# Side-chain swaps in a minibinder for a bacterial acyltransferase

The target is a bacterial acyltransferase, and the sequence shown may be a single domain of it. The site lies toward its C-terminal end, where strands and loops lead into a helix bearing both hydrophobic and basic side chains.

Target sequence: MSVTHENTFFGLPEIWSLPAPPPGFDRIGKDVRIADTVTLYRRGEDWPGRGIILGDGVVLFDRVRLVVGDFALNQQANLVLGNRVWVNTNVYLSGEGGLLIEDGVLIGPGAKILSAGHGIDGLPENIIDHALTYGTTRICQGAWIGAGAGVLEGVTVGKGAVVGAGAVVTRNIPPFAIAVGNPARFLRWRKGFNACNSSGVAGRLRKWLQHVLRCL

Starting binder, a helical minibinder of 92 residues: SDAEDFAAELADTYYAQADATDDPIERQVLELRAQLILLINAAEDDPEELYNELMEVIEEEAAAASGKQRRRIEEQRDFLRSFFERYEELRR

In silico complex, binder last:
């Protein structure tokens, strides 16, 4: 028999479920758990198919911050978490430029995943006076973003990829790769996902390479 | 091994060149080359099988493309062939 709420969760502090979602969530699936310390920045009334959207089984731990900003000012804003996404303590997620986190993604404590930045080239001299830059960021199914890692706007972290703790991801990460460092670079494949040892990995590698070549 | 060190150093060189360029297409090419090198180097026991699979995809995509895109893809084929010949020489 399953318990309708949890006192402990993998040895982490107790996480409570609200009787109703906190204000600012546009859709919440079943079996979602949201710590009462989670904060949002979400404004604007007319939401043409966008929002802060959580799939089934999502867990948002303590002090997670979700930012989409003011939808009246930014048509790219969107923040979508798929099913069974776990977001550990003190994580910052920006959907200001669009952020899609697919099913089964794990996000380690203190990670920062961005979809917006500031222009830095040319005038004006002060960066604060530059327009924001936006790029849709995607964390593909089953990836693991390590503790304290950063992911910059417009980056795709491939299916099942691992981003090492403290890494700064400035460019796309292939499926099932382990990437580490600042800036993050390919370290190796996850064991068991080497193309020589798996036809499933070979098929995914083929699709990745086809896509990259077609963009040249 | 000498082959592994060669691959790692060459990939680092391509990433450094990618970081230095303002041309988005040149950056993409240099990053792709680094990634292909590291894929081969991570293959452990059978880098030739992975090389052949990658070359098959590159050749298929070159045949399907035209103009500048085809030439860019063919350059990656030529690059990967040259890299793998040297890599295998060092493994022997």
């Amino acid at each position: 028999m399953s318990v309708t709420h949890e006192n402990t969760f993998f040895g982490l502090p107790e996480i409570w479920s609200l009787p109703a979602p906190p204000p600012g969530f546009d859709r919440i699936g079943k079996d979602v758990r949201i710590a009462d310390t989670v904060t949002l920045y979400r404004r604007g009334e007319d939401w043409p198919g966008r929002g802060i959207i959580l799939g089934d089984g999502v867990v948002l731990f303590d002090r997670v911050r979700l930012v989409v900003g003011d939808f009246a000012l930014n048509q790219q804003a969107n923040l979508v978490l798929g099913n069974r996404v776990w977001v550990n303590t003190n994580v910052y997620l920006s959907g200001e430029g669009g952020l899609l986190i697919e099913d089964g993604v794990l996000i380690g404590p203190g990670a920062k995943i961005l979809s917006a930045g500031h222009g830095i080239d040319g005038l004006p001299e002060n960066i604060i006076d530059h327009a924001l830059t936006y790029g849709t960021t995607r964390i593909c199914q089953g990836a693991w973003i390590g503790a304290g890692a950063g992911v910059l706007e417009g980056v795709t972290v491939g299916k099942g990829a691992v981003v090492g703790a403290g890494a700064v991801v400035t460019r796309n990460i292939p499926p099932f790769a382990i990437a580490v460092g600042n800036p993050a670079r390919f370290l190796r494949w996850r064991k068991g996902f080497n193309a020589c040892n798996s036809s499933g990995v070979a098929g995914r590698l083929r699709k990745w390479l086809q896509h990259v070549l077609r963009c040249l | 091994s000498d082959a592994e060190d060669f691959a790692a150093e060459l990939a680092d060189t391509y990433y450094a060149q990618a970081d230095a360029t303002d041309d988005p297409i040149e950056r993409q090419v240099l990053e792709l080359r680094a990634q292909l090198i590291l894929l081969i180097n991570a293959a452990e026991d059978d880098p030739e099988e992975l090389y052949n699979e990658l070359m098959e995809v590159i050749e298929e995509e070159a045949a399907a493309a035209s103009g500048k895109q085809r030439r860019r893809i063919e350059e990656q084929r030529d690059f990967l062939r040259s890299f793998f010949e040297r890599y295998e020489e060092l493994r022997r």

Every structure here is a model, and every verdict on binding is computed rather than measured. Each design is made from, and compared with, the best one so far, called the reference. All swaps are in the binder, and every residue numbered above 92 belongs to the target.

## L39M and L54F

Q: What happens when the starting binder takes L39M in helix 2 and L54F in helix 3?

A: Computed binding goes up, and this design becomes the reference. L39 lies against the target's W189, L205 and W208. Methionine keeps both tryptophans, trades L205 for P174 and F186, and makes a backbone hydrogen bond to W189. F54 keeps the leucine's contact with L209 and also reaches L205. Elsewhere, binder D19 loses its salt bridge to R171. The flexible methionine and larger ring probably cover this hydrophobic surface more fully, though their contributions cannot be separated.

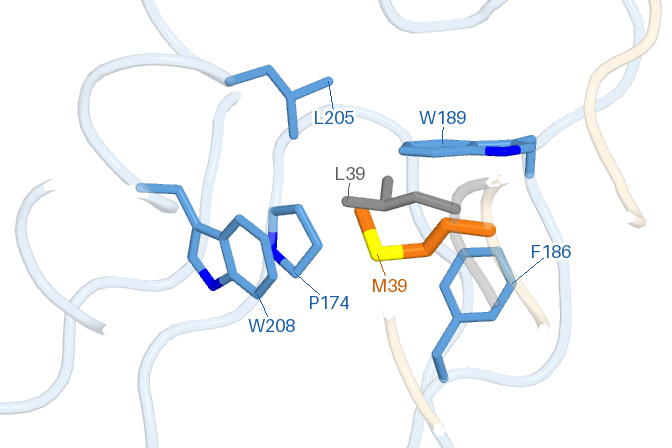
L39M, with the old side chain in gray, the new one in orange, and target residues P174, F186, W189, L205 and W208 in blue. These views use one predicted model apiece and draw its polar contacts as dashes; a bond that most other predictions lack is treated as absent in the text.

## L50V and R72K

Q: How does the binder fare with L50V in helix 3 and R72K in helix 4?

A: The calculation strongly disfavors the pair, so the reference stands. Valine still touches the target's C196, as leucine does. Lysine stays against L216 but lacks arginine's hydrogen bond to its backbone, and binder D45 loses a hydrogen bond to N194. Those losses may matter, as may valine's shorter reach and poorer fit to a helix, but neither swap is tested alone.

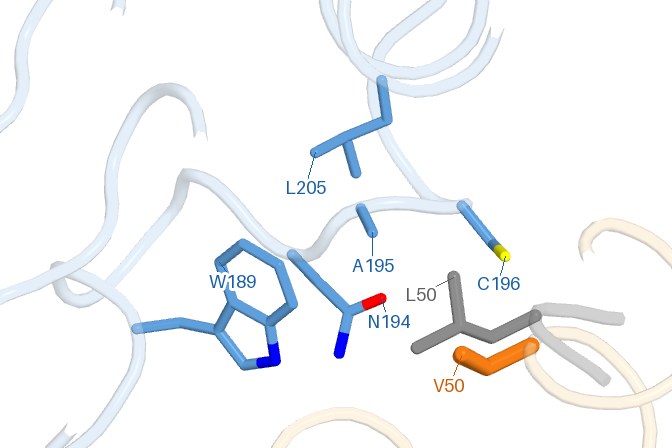
L50V beside target residues W189, N194, A195, C196 and L205.

## E31D

Q: What does E31D, in helix 2, do?

A: Computed binding goes down, and the swap is dropped. E31 forms salt bridges with the target's R171 and R185. Aspartate has the same charge but is one carbon shorter, and it holds only R171. Binder R27 also comes close to R171, bringing like charges together. Lost reach is a plausible cause, although the shifts around it may contribute.

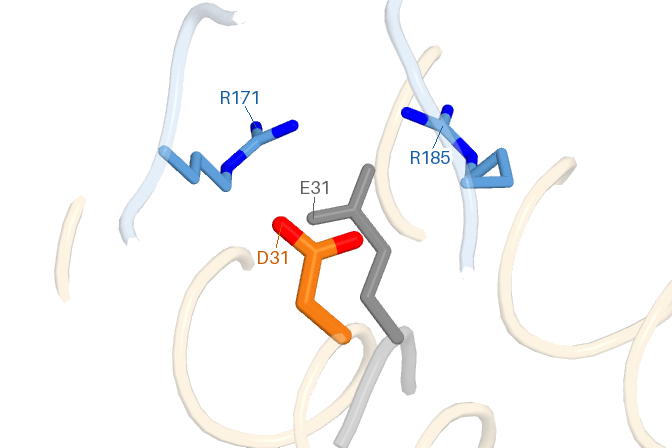
E31D with target residues R171 and R185.

## M39R

Q: What follows from M39R?

A: Computed binding falls sharply, and methionine stays. Arginine still lies against the target's F186, W189 and W208 and picks up L205, but the P174 contact and the backbone hydrogen bond to W189 disappear. A likely cost is that a charged group must shed water to sit in this hydrophobic patch, with no salt bridge in return.

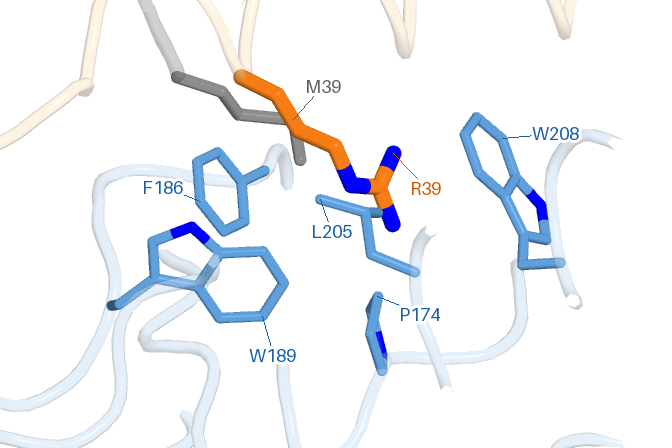
M39R among target residues P174, F186, W189, L205 and W208.

## D19P and V57R

Q: What is the effect of D19P in helix 1 together with V57R in helix 3?

A: The calculation rates the design about level with the reference, which is kept. D19 has a salt bridge to the target's R185 in the reference, while proline makes no lasting contact. R57 retains valine's contacts with L209 and Q210 but puts its charge near R206. Both changes look unhelpful, so these contacts do not explain the even result. New ones, from binder D12 to N172 and from Y15 to T156 and N172, may compensate.

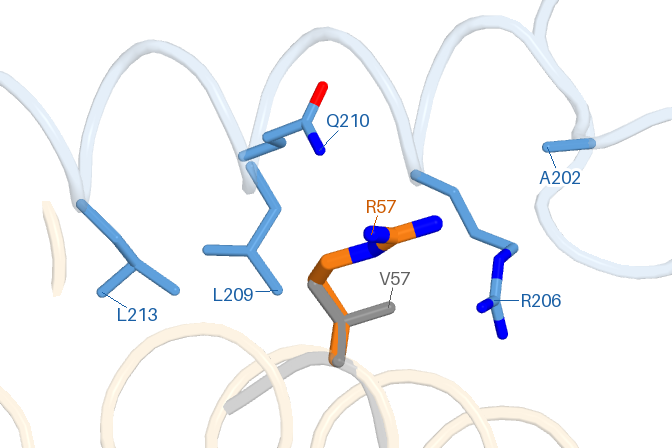
V57R near target residues R206, L209 and Q210, with the old binder laid onto the new pose.

## Q35D and I58L

Q: How does the calculation treat Q35D in helix 2 with I58L in helix 3?

A: It favors them, and both enter the reference. Q35 rests against the target's W208, whereas D35 forms a salt bridge with R171. Position 58 touches L213 as either isoleucine or leucine. The new charge pair is the more visible change and a reasonable explanation, but leucine could also fit better.

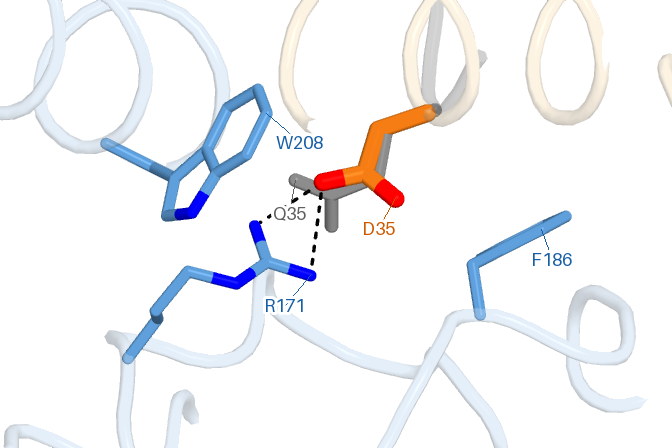
Q35D with target residues R171, F186 and W208.

## E31L

Q: What does the swap E31L bring?

A: Computed binding is essentially unchanged, and the reference keeps glutamate. Leucine gives up the salt bridges to the target's R171 and R185 while still lying against R171. Since aspartate is disfavored here and leucine is tolerated, losing the R185 bridge cannot be the whole story. The background differs, however: binder D35 now pairs with R171 and may make a charge at 31 less necessary.

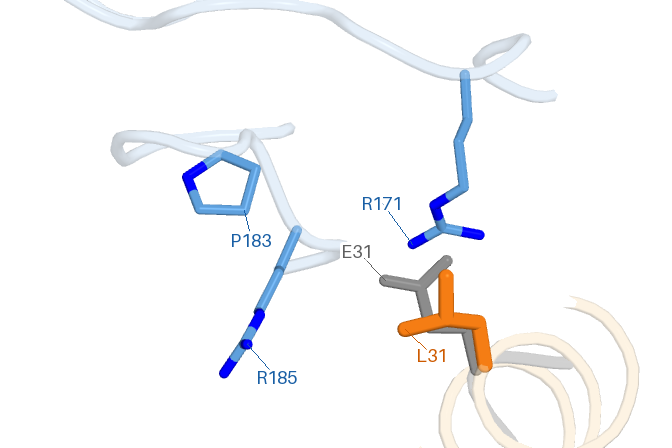
E31L beside target residues R171, P183 and R185.

## E56D

Q: And E56D, in helix 3?

A: The calculation shows no real preference, so E56 remains. Glutamate forms a salt bridge with the target's R206, which the shorter aspartate only grazes. Binder E53 and E60 also pair with R206 in the reference, which may be why this bridge can be spared.

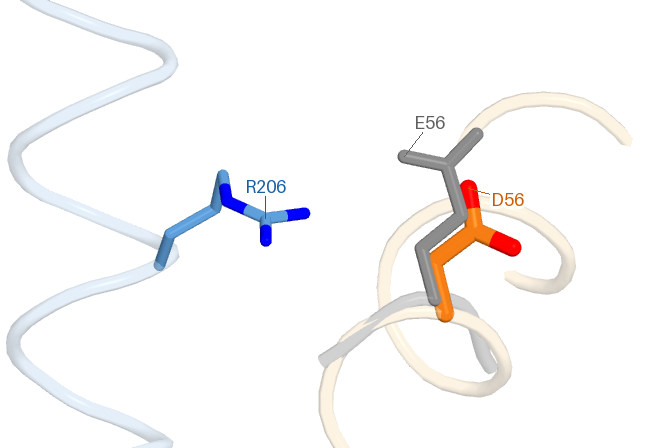
E56D and target residue R206.

## E31Y and D35Y

Q: What happens with E31Y and D35Y together?

A: The design is heavily disfavored by the calculation and is set aside. Y31 leans on the target's R171 and Y35 on F186, but the salt bridges from these positions to R171 and R185 are gone. Binder L36 also loses W208, and F54 loses L205. Removing both acids near R171 may cost much more than removing one, and the bulky rings may disturb the neighboring fit.

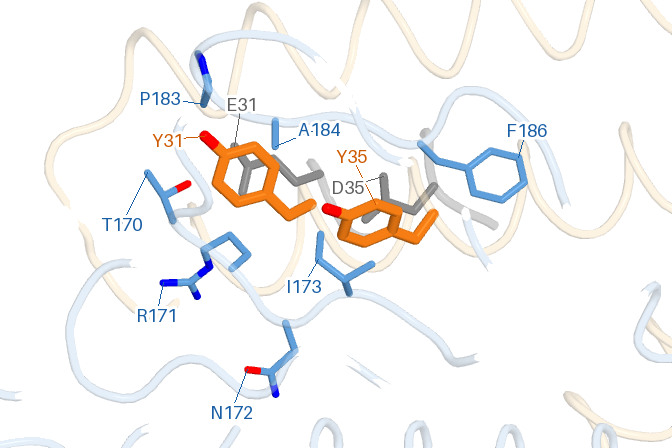
E31Y and D35Y with target residues including R171, N172, P183 and F186.

## Y15E and L36F

Q: Where do Y15E in helix 1 and L36F in helix 2 lead?

A: To a large drop in computed binding, and neither is kept. E15 preserves tyrosine's contact with the target's R185 and adds a salt bridge. At position 36, leucine touches W208, while phenylalanine touches L209 instead. Losing the W208 contact or the tyrosine ring could be responsible, though the contacts alone hardly account for so large a fall.

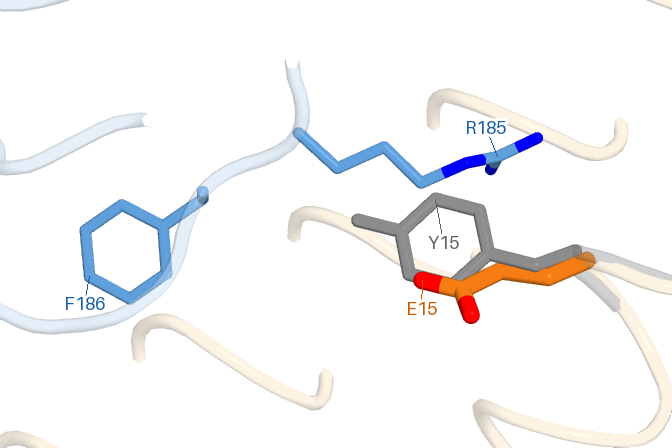
Y15E beside target residues R185 and F186.

## A18E and A42M

Q: How do A18E in helix 1 and A42M in helix 2 compare with the reference?

A: Computed binding is lower, so both alanines stay. A18 only brushes the target's R185, and E18 finds no stable partner. M42 adds P174 to alanine's contact with F186, but the binder shifts on the target. Its Y15 and D19 leave R185, meeting T156 and R138 respectively. One reading is that position 42 has too little room for methionine, although A18E may share the blame.

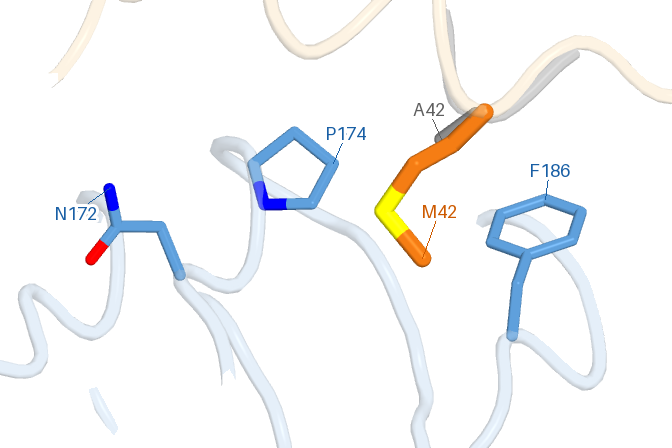
A42M near target residues N172, P174 and F186, with the old binder laid onto the new pose.

## L50F and F54M

Q: What comes of L50F and F54M, both in helix 3?

A: The calculation disfavors this design, leaving the reference in place. F50 keeps leucine's contacts with the target's W189 and C196 and adds L205. M54 touches L205 and L209, just as phenylalanine does. No partner is lost, so the contacts offer no clear explanation. Shape may matter, with a ring fitting better at 54 than at 50.

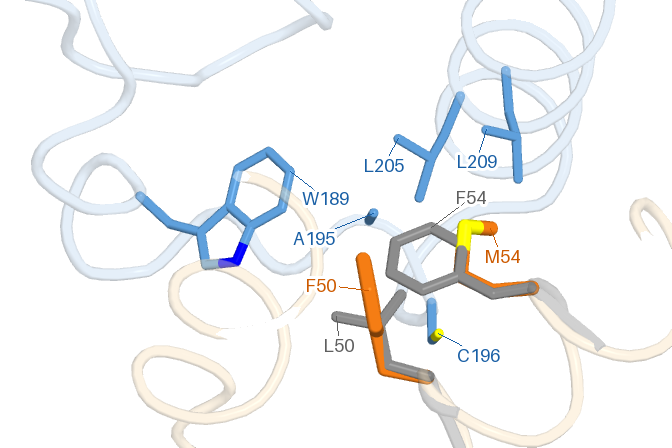
L50F and F54M with target residues W189, A195, C196, L205 and L209.

## E60D and R72Q

Q: What do E60D in helix 3 and R72Q in helix 4 do?

A: Computed binding holds about steady, and the swaps are not carried forward. D60 loses the salt bridge to the target's R206 and scarcely reaches it. Q72 loses the hydrogen bond to the L216 backbone and most of its contact with that residue. Neither interaction appears essential. This suggests that the same lost hydrogen bond does not by itself explain the steep fall with L50V and R72K.

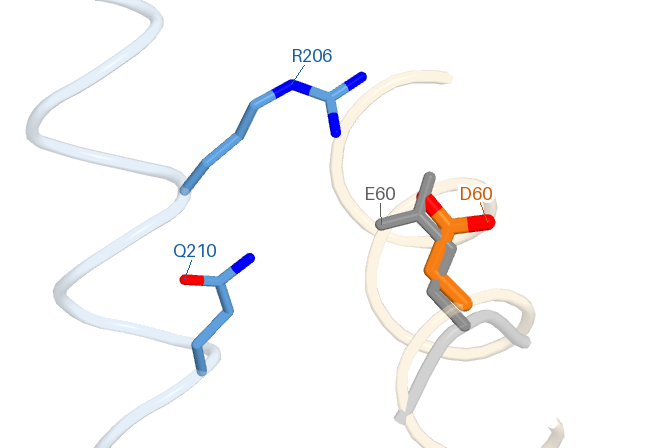
E60D with target residues R206 and Q210.

## D35Q and E44Y

Q: How does D35Q fare alongside E44Y, in the loop after helix 2?

A: Computed binding declines, and the reference is unchanged. Glutamine gives up the salt bridge to the target's R171 and only skims F186 and W208. E44 touches K191 and hydrogen-bonds to the backbone of G192; tyrosine lies along W189, R190 and K191 without that bond. The result fits a useful role for an acid at 35, but the loop swap could also be costly.

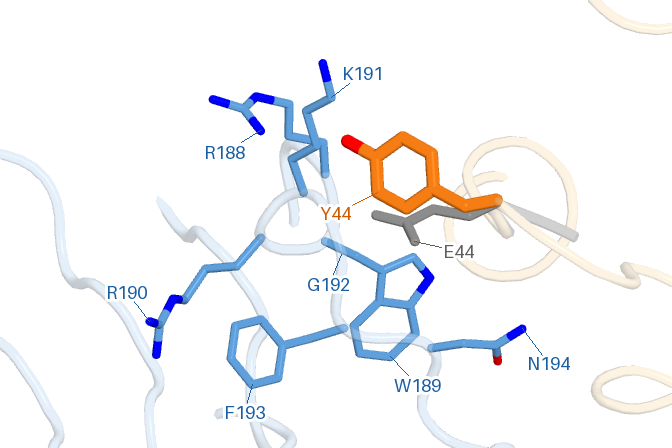
E44Y beside target residues including W189, R190, K191 and G192.

## E53F

Q: What is the result of E53F, in helix 3?

A: It is favored by the calculation and joins the reference. Glutamate forms a salt bridge with the target's R206. Phenylalanine instead nestles against C196, A202, L205 and R206 itself. Nearby, binder E61 gains a hydrogen bond to Q210 as V57 loses touch with it. The ring probably covers nonpolar surface that glutamate leaves open, while binder E56 and E60 still pair with the arginine.

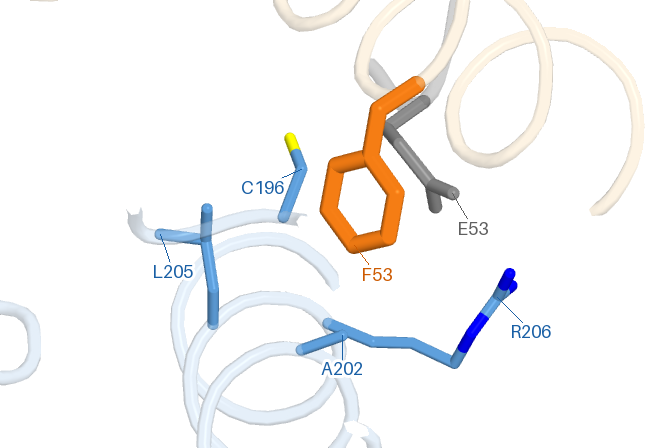
E53F among target residues C196, A202, L205 and R206.

## The final design: Q35D, L39M, E53F, L54F and I58L

The best design carries these five swaps. Its computed binding is far above that of the starting binder, and its interface is predicted with confidence.

Final sequence: SDAEDFAAELADTYYAQADATDDPIERQVLELRADLILMINAAEDDPEELYNFFMEVLEEEAAAASGKQRRRIEEQRDFLRSFFERYEELRR

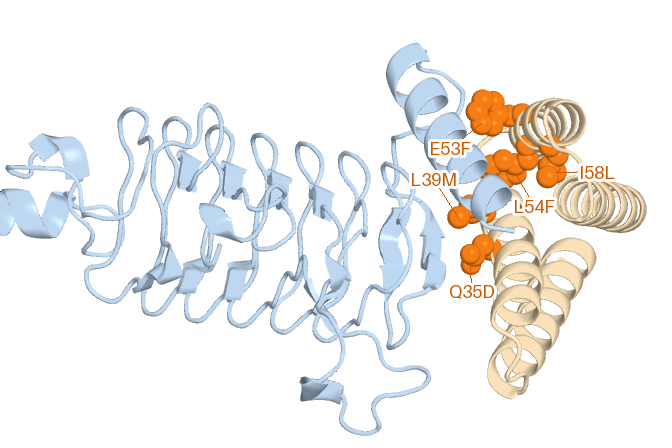
The final complex, with the target in pale blue, the binder in pale orange, and side chains that differ from the start as orange spheres.

## What this target wants from a binder

The predictions favor a well-fitted hydrophobic center. On binder helix 2, a flexible, uncharged M39 meets the target's P174, F186, W189 and W208, flanked by L36, L38 and a small A42. On helix 3, L50, the rings of F53 and F54, and L58 cover the surface from C196 through L205 and L209 to L213. Of the retained swaps, only E53F is shown to help on its own.

Around this center, the predictions favor acid near the target's R171, supplied by binder D35 and E31, with leucine tolerated at 31 when D35 is present. The individual salt bridges from binder E56 and E60 to R206 appear more dispensable.

The calculation argues against arginine at 39 and, in the background tested, aspartate at 31. It also disfavors these pairs: tyrosines at 31 and 35, L50V with R72K, Y15E with L36F, A18E with A42M, L50F with F54M, and D35Q with E44Y. Several of them add a contact, so a new contact needs weighing against the fit it may disturb.